# Nanobody variants against a gamma-butyrobetaine hydroxylase-like domain

The target was a bacterial gamma-butyrobetaine hydroxylase-like N-terminal domain-containing protein.

Target sequence: MAGLNPQTPVPTELKLHRKSGVLSVTFNDGKAFNFPCEFLRVYSPSAEVRGHEPGQEILQTGKKNVTITHIEPIGRYAVRLDFSDGHNTGLYSWDLLYDYGLNQETMWQDYLQRLQAASGSRETG

Starting nanobody, numbered sequentially rather than by an antibody scheme: EVQLVESGGGLVKPGGSLRLSCAASGFTVSSRAMAWFRQAPGKEREFVSAIFTSGIRIVADSVKGRFTISRDNAKNSLYLQMNSLRAEDTAVYYCAAAEGDRGGLPPSGYVVWGQGTLVTVSS

All structures and binding effects here were computed, and none is an experimental finding.

## V59N

The binder's V59, in CDR2, rested against target E13 and K15, and its backbone hydrogen-bonded to those of L14 and L16. Asparagine here was strongly disfavored by the calculation relative to the start. No reliable complex emerged. Valine suits extended strands better than asparagine does, so the edit may have undermined both backbone pairing and packing.

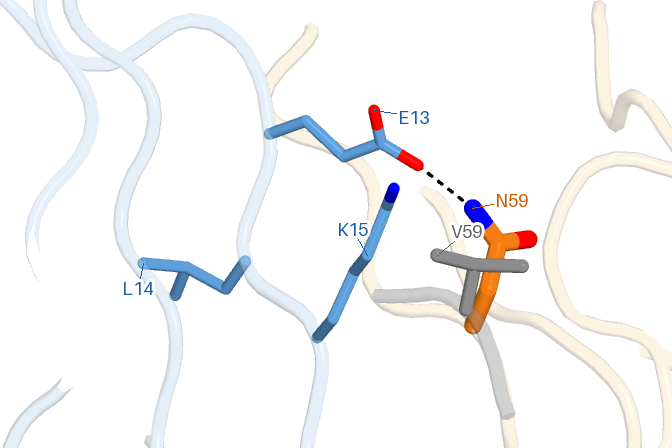
V59N beside target E13, L14 and K15, with the old side chain gray, the new one orange and target residues blue. Dashes in these pictures mark polar contacts in a single prediction; some don't hold up in repeat predictions, and the text doesn't count them.

## D101V

In CDR3, D101 lay against target P73. Replacing it with valine was predicted to be very damaging, and the binder's placement became uncertain. The proline contact alone does not explain this; perhaps the branched side chain disturbed the loop's shape.

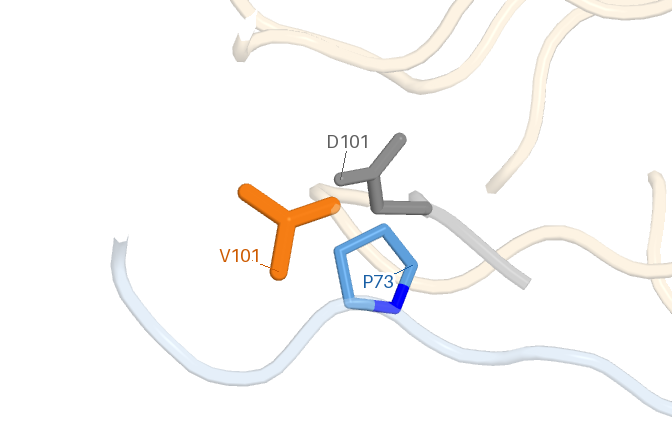
D101V next to target P73.

## R57Q

R57 of CDR2 paired its backbone with target T12 and L14 and formed a salt bridge with E13. The calculation strongly disfavored glutamine and gave no dependable arrangement of the chains. A neutral residue cannot keep a salt bridge, but this variant did not establish that charge was the cause.

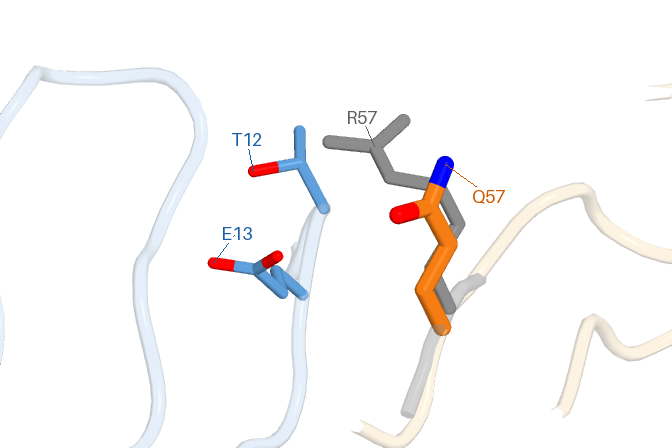
R57Q with target T12 and E13.

## G103Q

This edit added a side chain to G103, a CDR3 residue whose backbone hydrogen-bonded to that of target I71. It was predicted to be highly damaging, with no trustworthy model of the contacts. The loop may have needed glycine's small size or conformational freedom to approach the target.

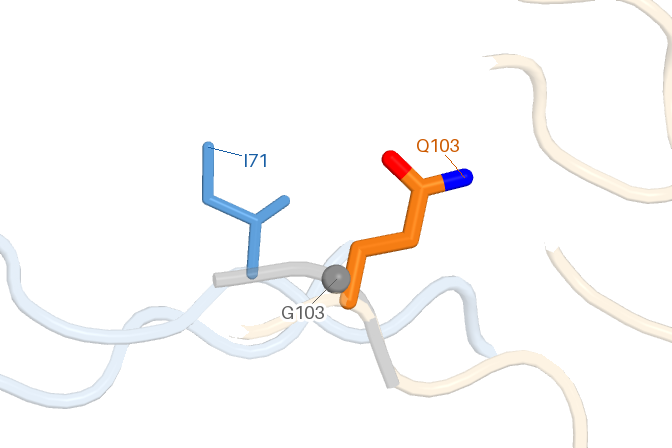
G103Q near target I71.

## F52V

Valine replaced F52, whose ring extended from CDR2 to target I71 and P73. The variant was disfavored by the calculation and could not be placed with confidence. Valine was probably too short to cover this nonpolar patch.

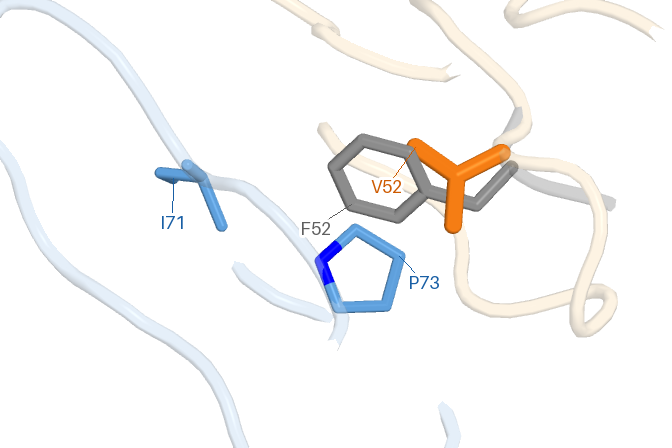
F52V with target I71 and P73.

## L105I

CDR3's L105, which leaned on target L16 and R18, became its isomer isoleucine. This was predicted to be damaging, so the start remained the running best. The binding geometry was unresolved, but a bulky nonpolar branch close to the backbone may have fitted poorly.

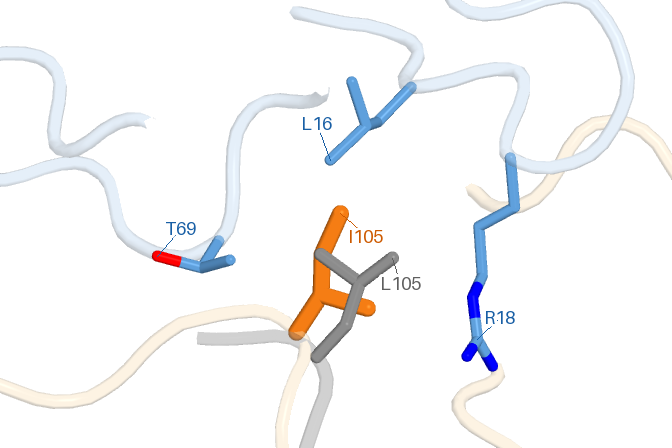
L105I overlaid on the earlier design's pose, beside target L16, R18 and T69.

## F52W

The binder's F52, in contact with target I71 and P73, was changed to tryptophan. The calculation favored this variant, and it became the running best.

W52 kept both contacts and also reached target E72 and V79. Elsewhere, binder K64 met target H17, while binder I58 lost its packing with I71 and binder R102 lost its H70 contact and E72 salt bridge. The larger ring's broader coverage probably outweighed those losses.

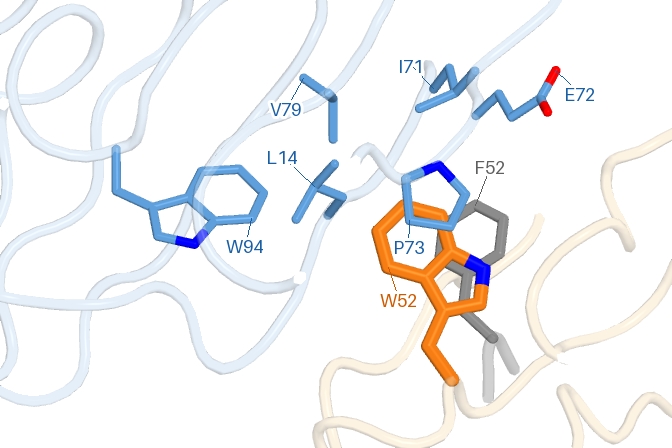
F52W among target L14, I71, E72, P73, V79 and W94.

## R102T

With W52 carried forward, threonine replaced R102 of CDR3, which now only grazed target E72. The edit was strongly disfavored by the calculation, leaving no credible bound model. So faint a contact does not account for so large an effect.

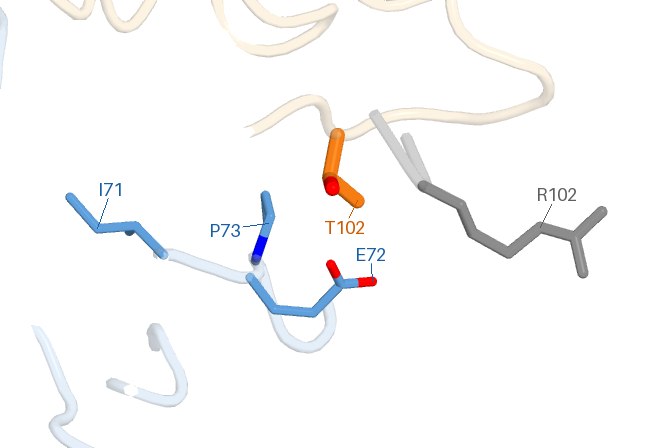
R102T beside target I71, E72 and P73.

## S54K

S54 in CDR2 made only slight contact with target R76. Lysine here was predicted to be severely damaging. The complex was too uncertain to interpret, although a long, positive side chain near an arginine could cause crowding or repulsion.

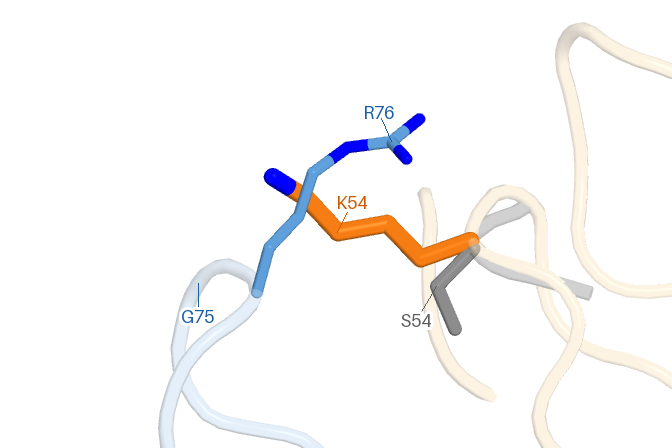
S54K superimposed on the earlier design's pose, near target G75 and R76.

## R57H/I58L

Two CDR2 neighbors changed together. R57 had backbone bonds to target T12 and L14 and a salt bridge to E13, while I58 sat against L14. The calculation strongly disfavored the pair, and no convincing placement was found. The strand pairing may have been disturbed, but neither edit could be singled out.

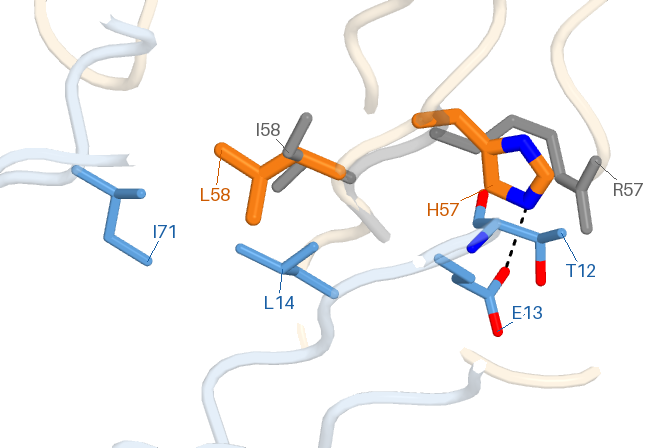
R57H/I58L with target T12, E13, L14 and I71.

## L105T

In the running best, binder L105 only brushed target L16, R18, T69 and H70. Threonine was predicted to be advantageous, making F52W/L105T the running best.

T105 hydrogen-bonded to target H70 and engaged the backbone of I71 through both its own backbone and its hydroxyl. Binder P106 gained contact with target E72, though W52 no longer packed against I71, nor D101 against P73. A small polar residue apparently let CDR3 fasten onto the target strand where leucine had sat loosely.

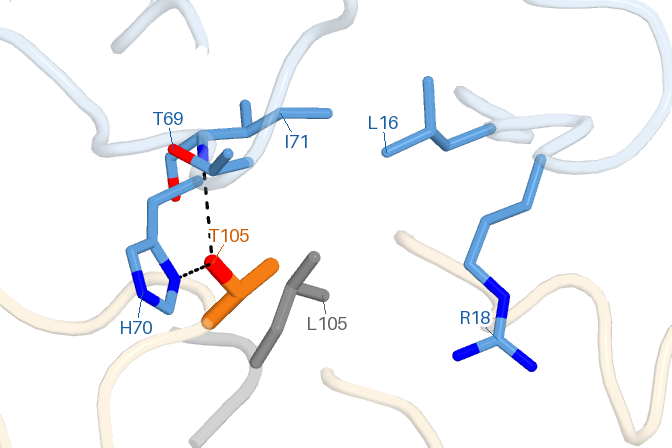
L105T among target L16, R18, T69, H70 and I71.

## R57Y

On this new background, binder R57 still paired with target T12 and L14, and it both lay against E13 and formed a salt bridge with it. Tyrosine was disfavored by the calculation.

Y57 kept the backbone bonds, contacted T12 and E13, and hydrogen-bonded to E13. Binder I58 and V59 gained packing with target L14 and K15, respectively, but binder K64 came near the similarly charged K15. Accommodating the ring may have cost more than the added contacts returned.

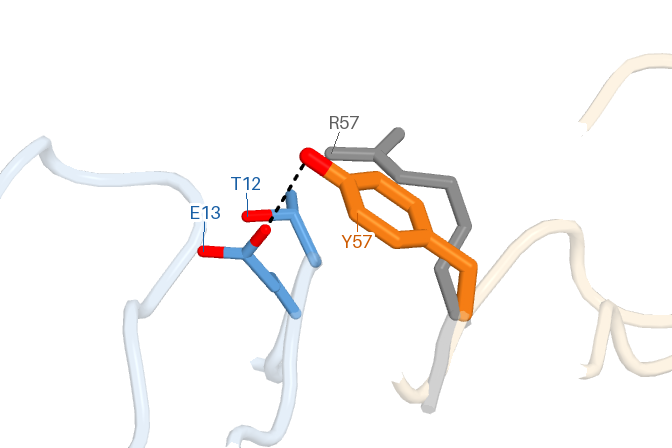
R57Y beside target T12 and E13.

## R57K

Lysine preserved the positive charge with which binder R57 engaged target E13. It was predicted to be tolerated, with no clear change, and the running best kept arginine. K57 retained the backbone bonds to T12 and L14 but lost the E13 contacts, suggesting that the salt bridge was dispensable in this background.

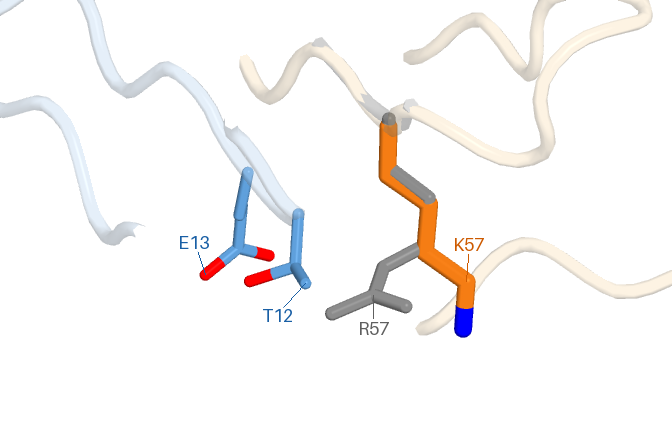
R57K next to target T12 and E13.

## R57L

Leucine removed the charge of binder R57, the salt-bridge partner of target E13. The calculation was essentially indifferent, and arginine again stayed.

L57 kept the backbone pairing and rested on E13, while framework residue D61 gained a backbone bond with target L16. Pairing thus seemed more important than charge. Why glutamine had fared so badly remained unclear, though it was tried without the support of W52 and T105.

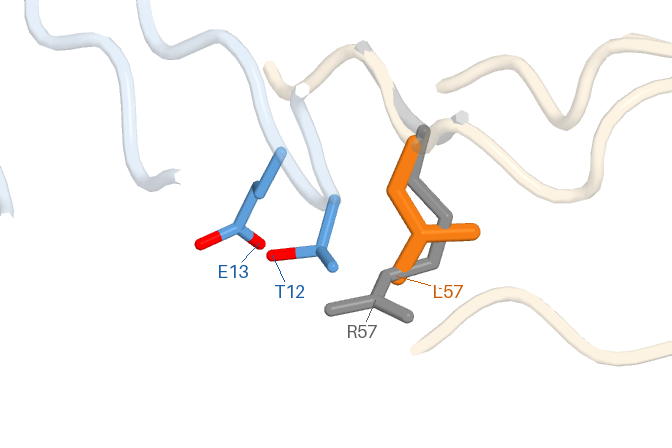
R57L with target T12 and E13.

## T105I

Binder T105, hydrogen-bonded to target H70 and I71, became isoleucine, which is similarly branched but has no hydroxyl. The edit was predicted to be damaging.

I105 touched I71 but made none of those bonds. Binder W52 and D101 recovered some earlier packing, while binder T53 lost a hydrogen bond to target R76 and P106 lost its E72 contact. Threonine's advantage therefore probably came from its hydroxyl and compact size rather than from branching.

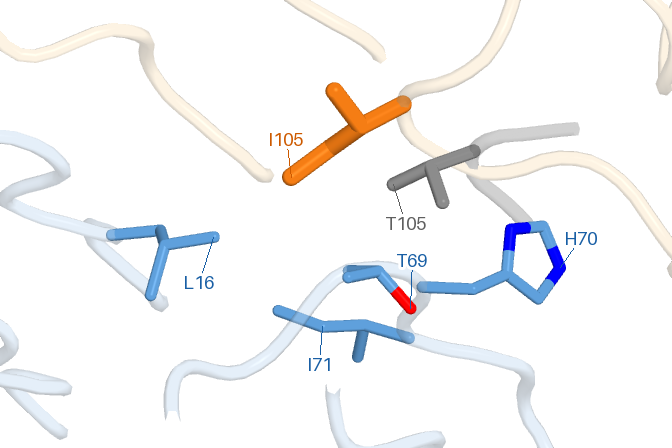
T105I near target L16, T69, H70 and I71.

## W52G

Glycine removed the side chain of binder W52, which by now covered target P73, V79 and W94. The calculation disfavored the variant. G52 made no lasting contact, and gains elsewhere, including binder I58 and T105 settling against target I71, did not compensate. Together with the valine result, this suggested that the patch needed a large ring.

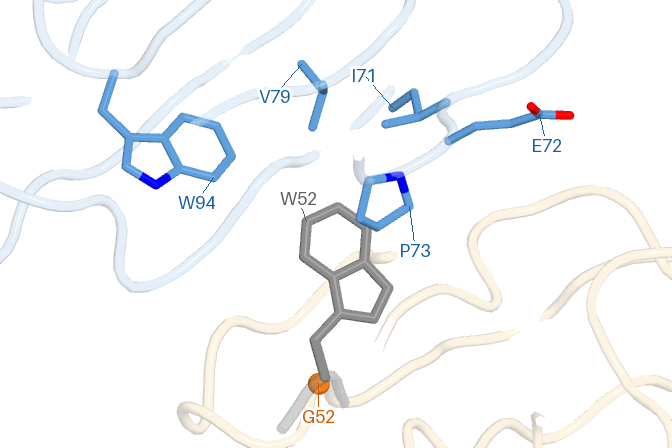
W52G among target I71, E72, P73, V79 and W94.

## T28A/P106R

T28 in CDR1 had no persistent target contact, whereas P106 in CDR3 lay against target H70 and E72. Changing them to alanine and arginine was strongly favored by the calculation, and both edits joined the running best.

A28 likewise made no stable contact. R106 kept the packing, hydrogen-bonded through its backbone to E72, and formed a salt bridge with target D82 despite the nearby positive R80. Binder I58, D61 and R102 gained contacts with target I71, L16 and P73, respectively, while W52, T53 and I56 lost theirs with V79, R76 and P11. The new bonds at 106 offered a plausible explanation, but neither edit was tested alone.

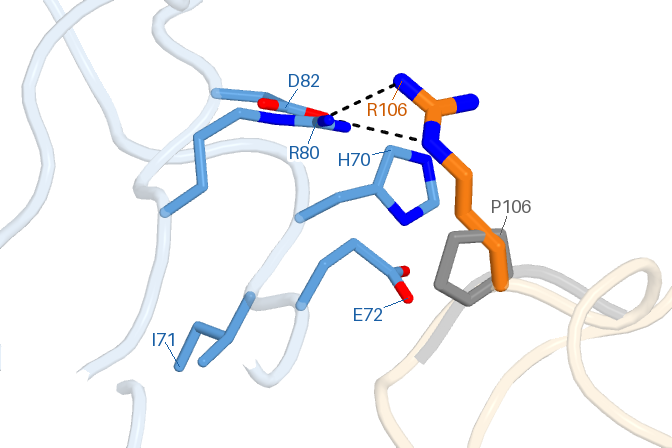
P106R with target H70, I71, E72, R80 and D82.

## I56M/T105R

I56 in CDR2 skimmed target V10, P11, T12, L14 and W94, while T105 in CDR3 hydrogen-bonded to H70, I71 and E72. Substituting methionine and arginine was predicted to be very damaging, and no well-defined complex resulted. Arginine may have been too large for threonine's place, although methionine could also have contributed.

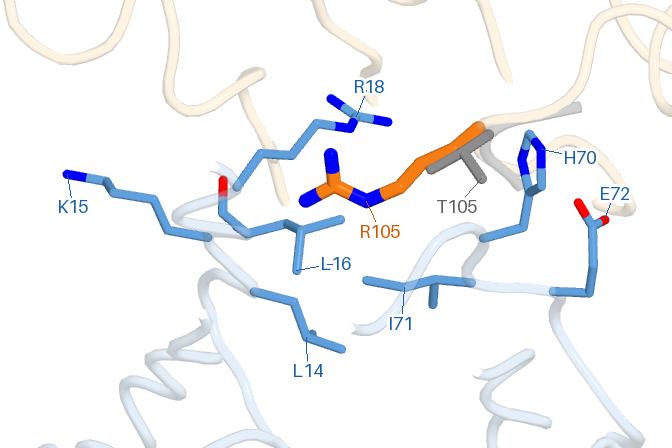
T105R laid onto the earlier design's pose, near target L16, R18, H70, I71 and E72.

## The final design and what the predictions favor

The overall best was T28A/F52W/L105T/P106R, which the calculation strongly favored over the start.

Final sequence: EVQLVESGGGLVKPGGSLRLSCAASGFAVSSRAMAWFRQAPGKEREFVSAIWTSGIRIVADSVKGRFTISRDNAKNSLYLQMNSLRAEDTAVYYCAAAEGDRGGTRPSGYVVWGQGTLVTVSS

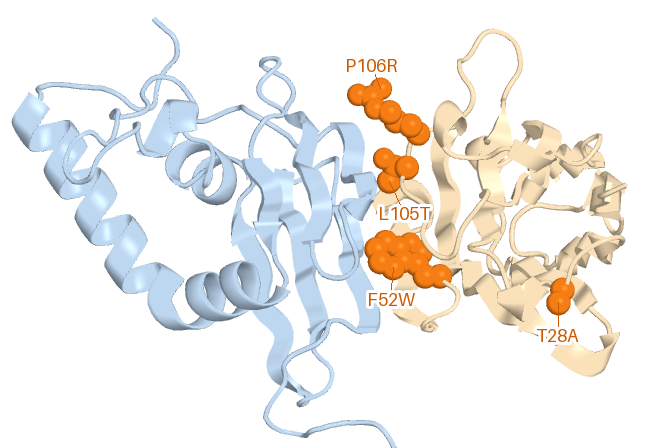
The final complex, with the target pale blue, the binder pale orange and side chains that differ from the start as orange spheres.

The predictions favor a binder that pairs its backbone with two target strands. Along target T12 to L16, binder positions 57, 59 and 61 carry that pairing. Valine is preferred to asparagine at 59. With W52 and T105 present, position 57 accepts arginine, lysine or leucine more readily than tyrosine.

Along target H70 to E72, the predictions favor a small hydrogen-bonding threonine at binder 105. Arginine at 106, reaching target D82, also looks useful, though it was assessed only alongside T28A. At binder 52, a large aromatic side chain is preferred over target P73 and W94, with tryptophan the best of those tried.

The predictions argue against small residues at binder 52, isoleucine at 105 and lysine at 54. They also favor keeping D101, R102 and G103 and avoiding glutamine at 57, although those edits were tried only in earlier backgrounds.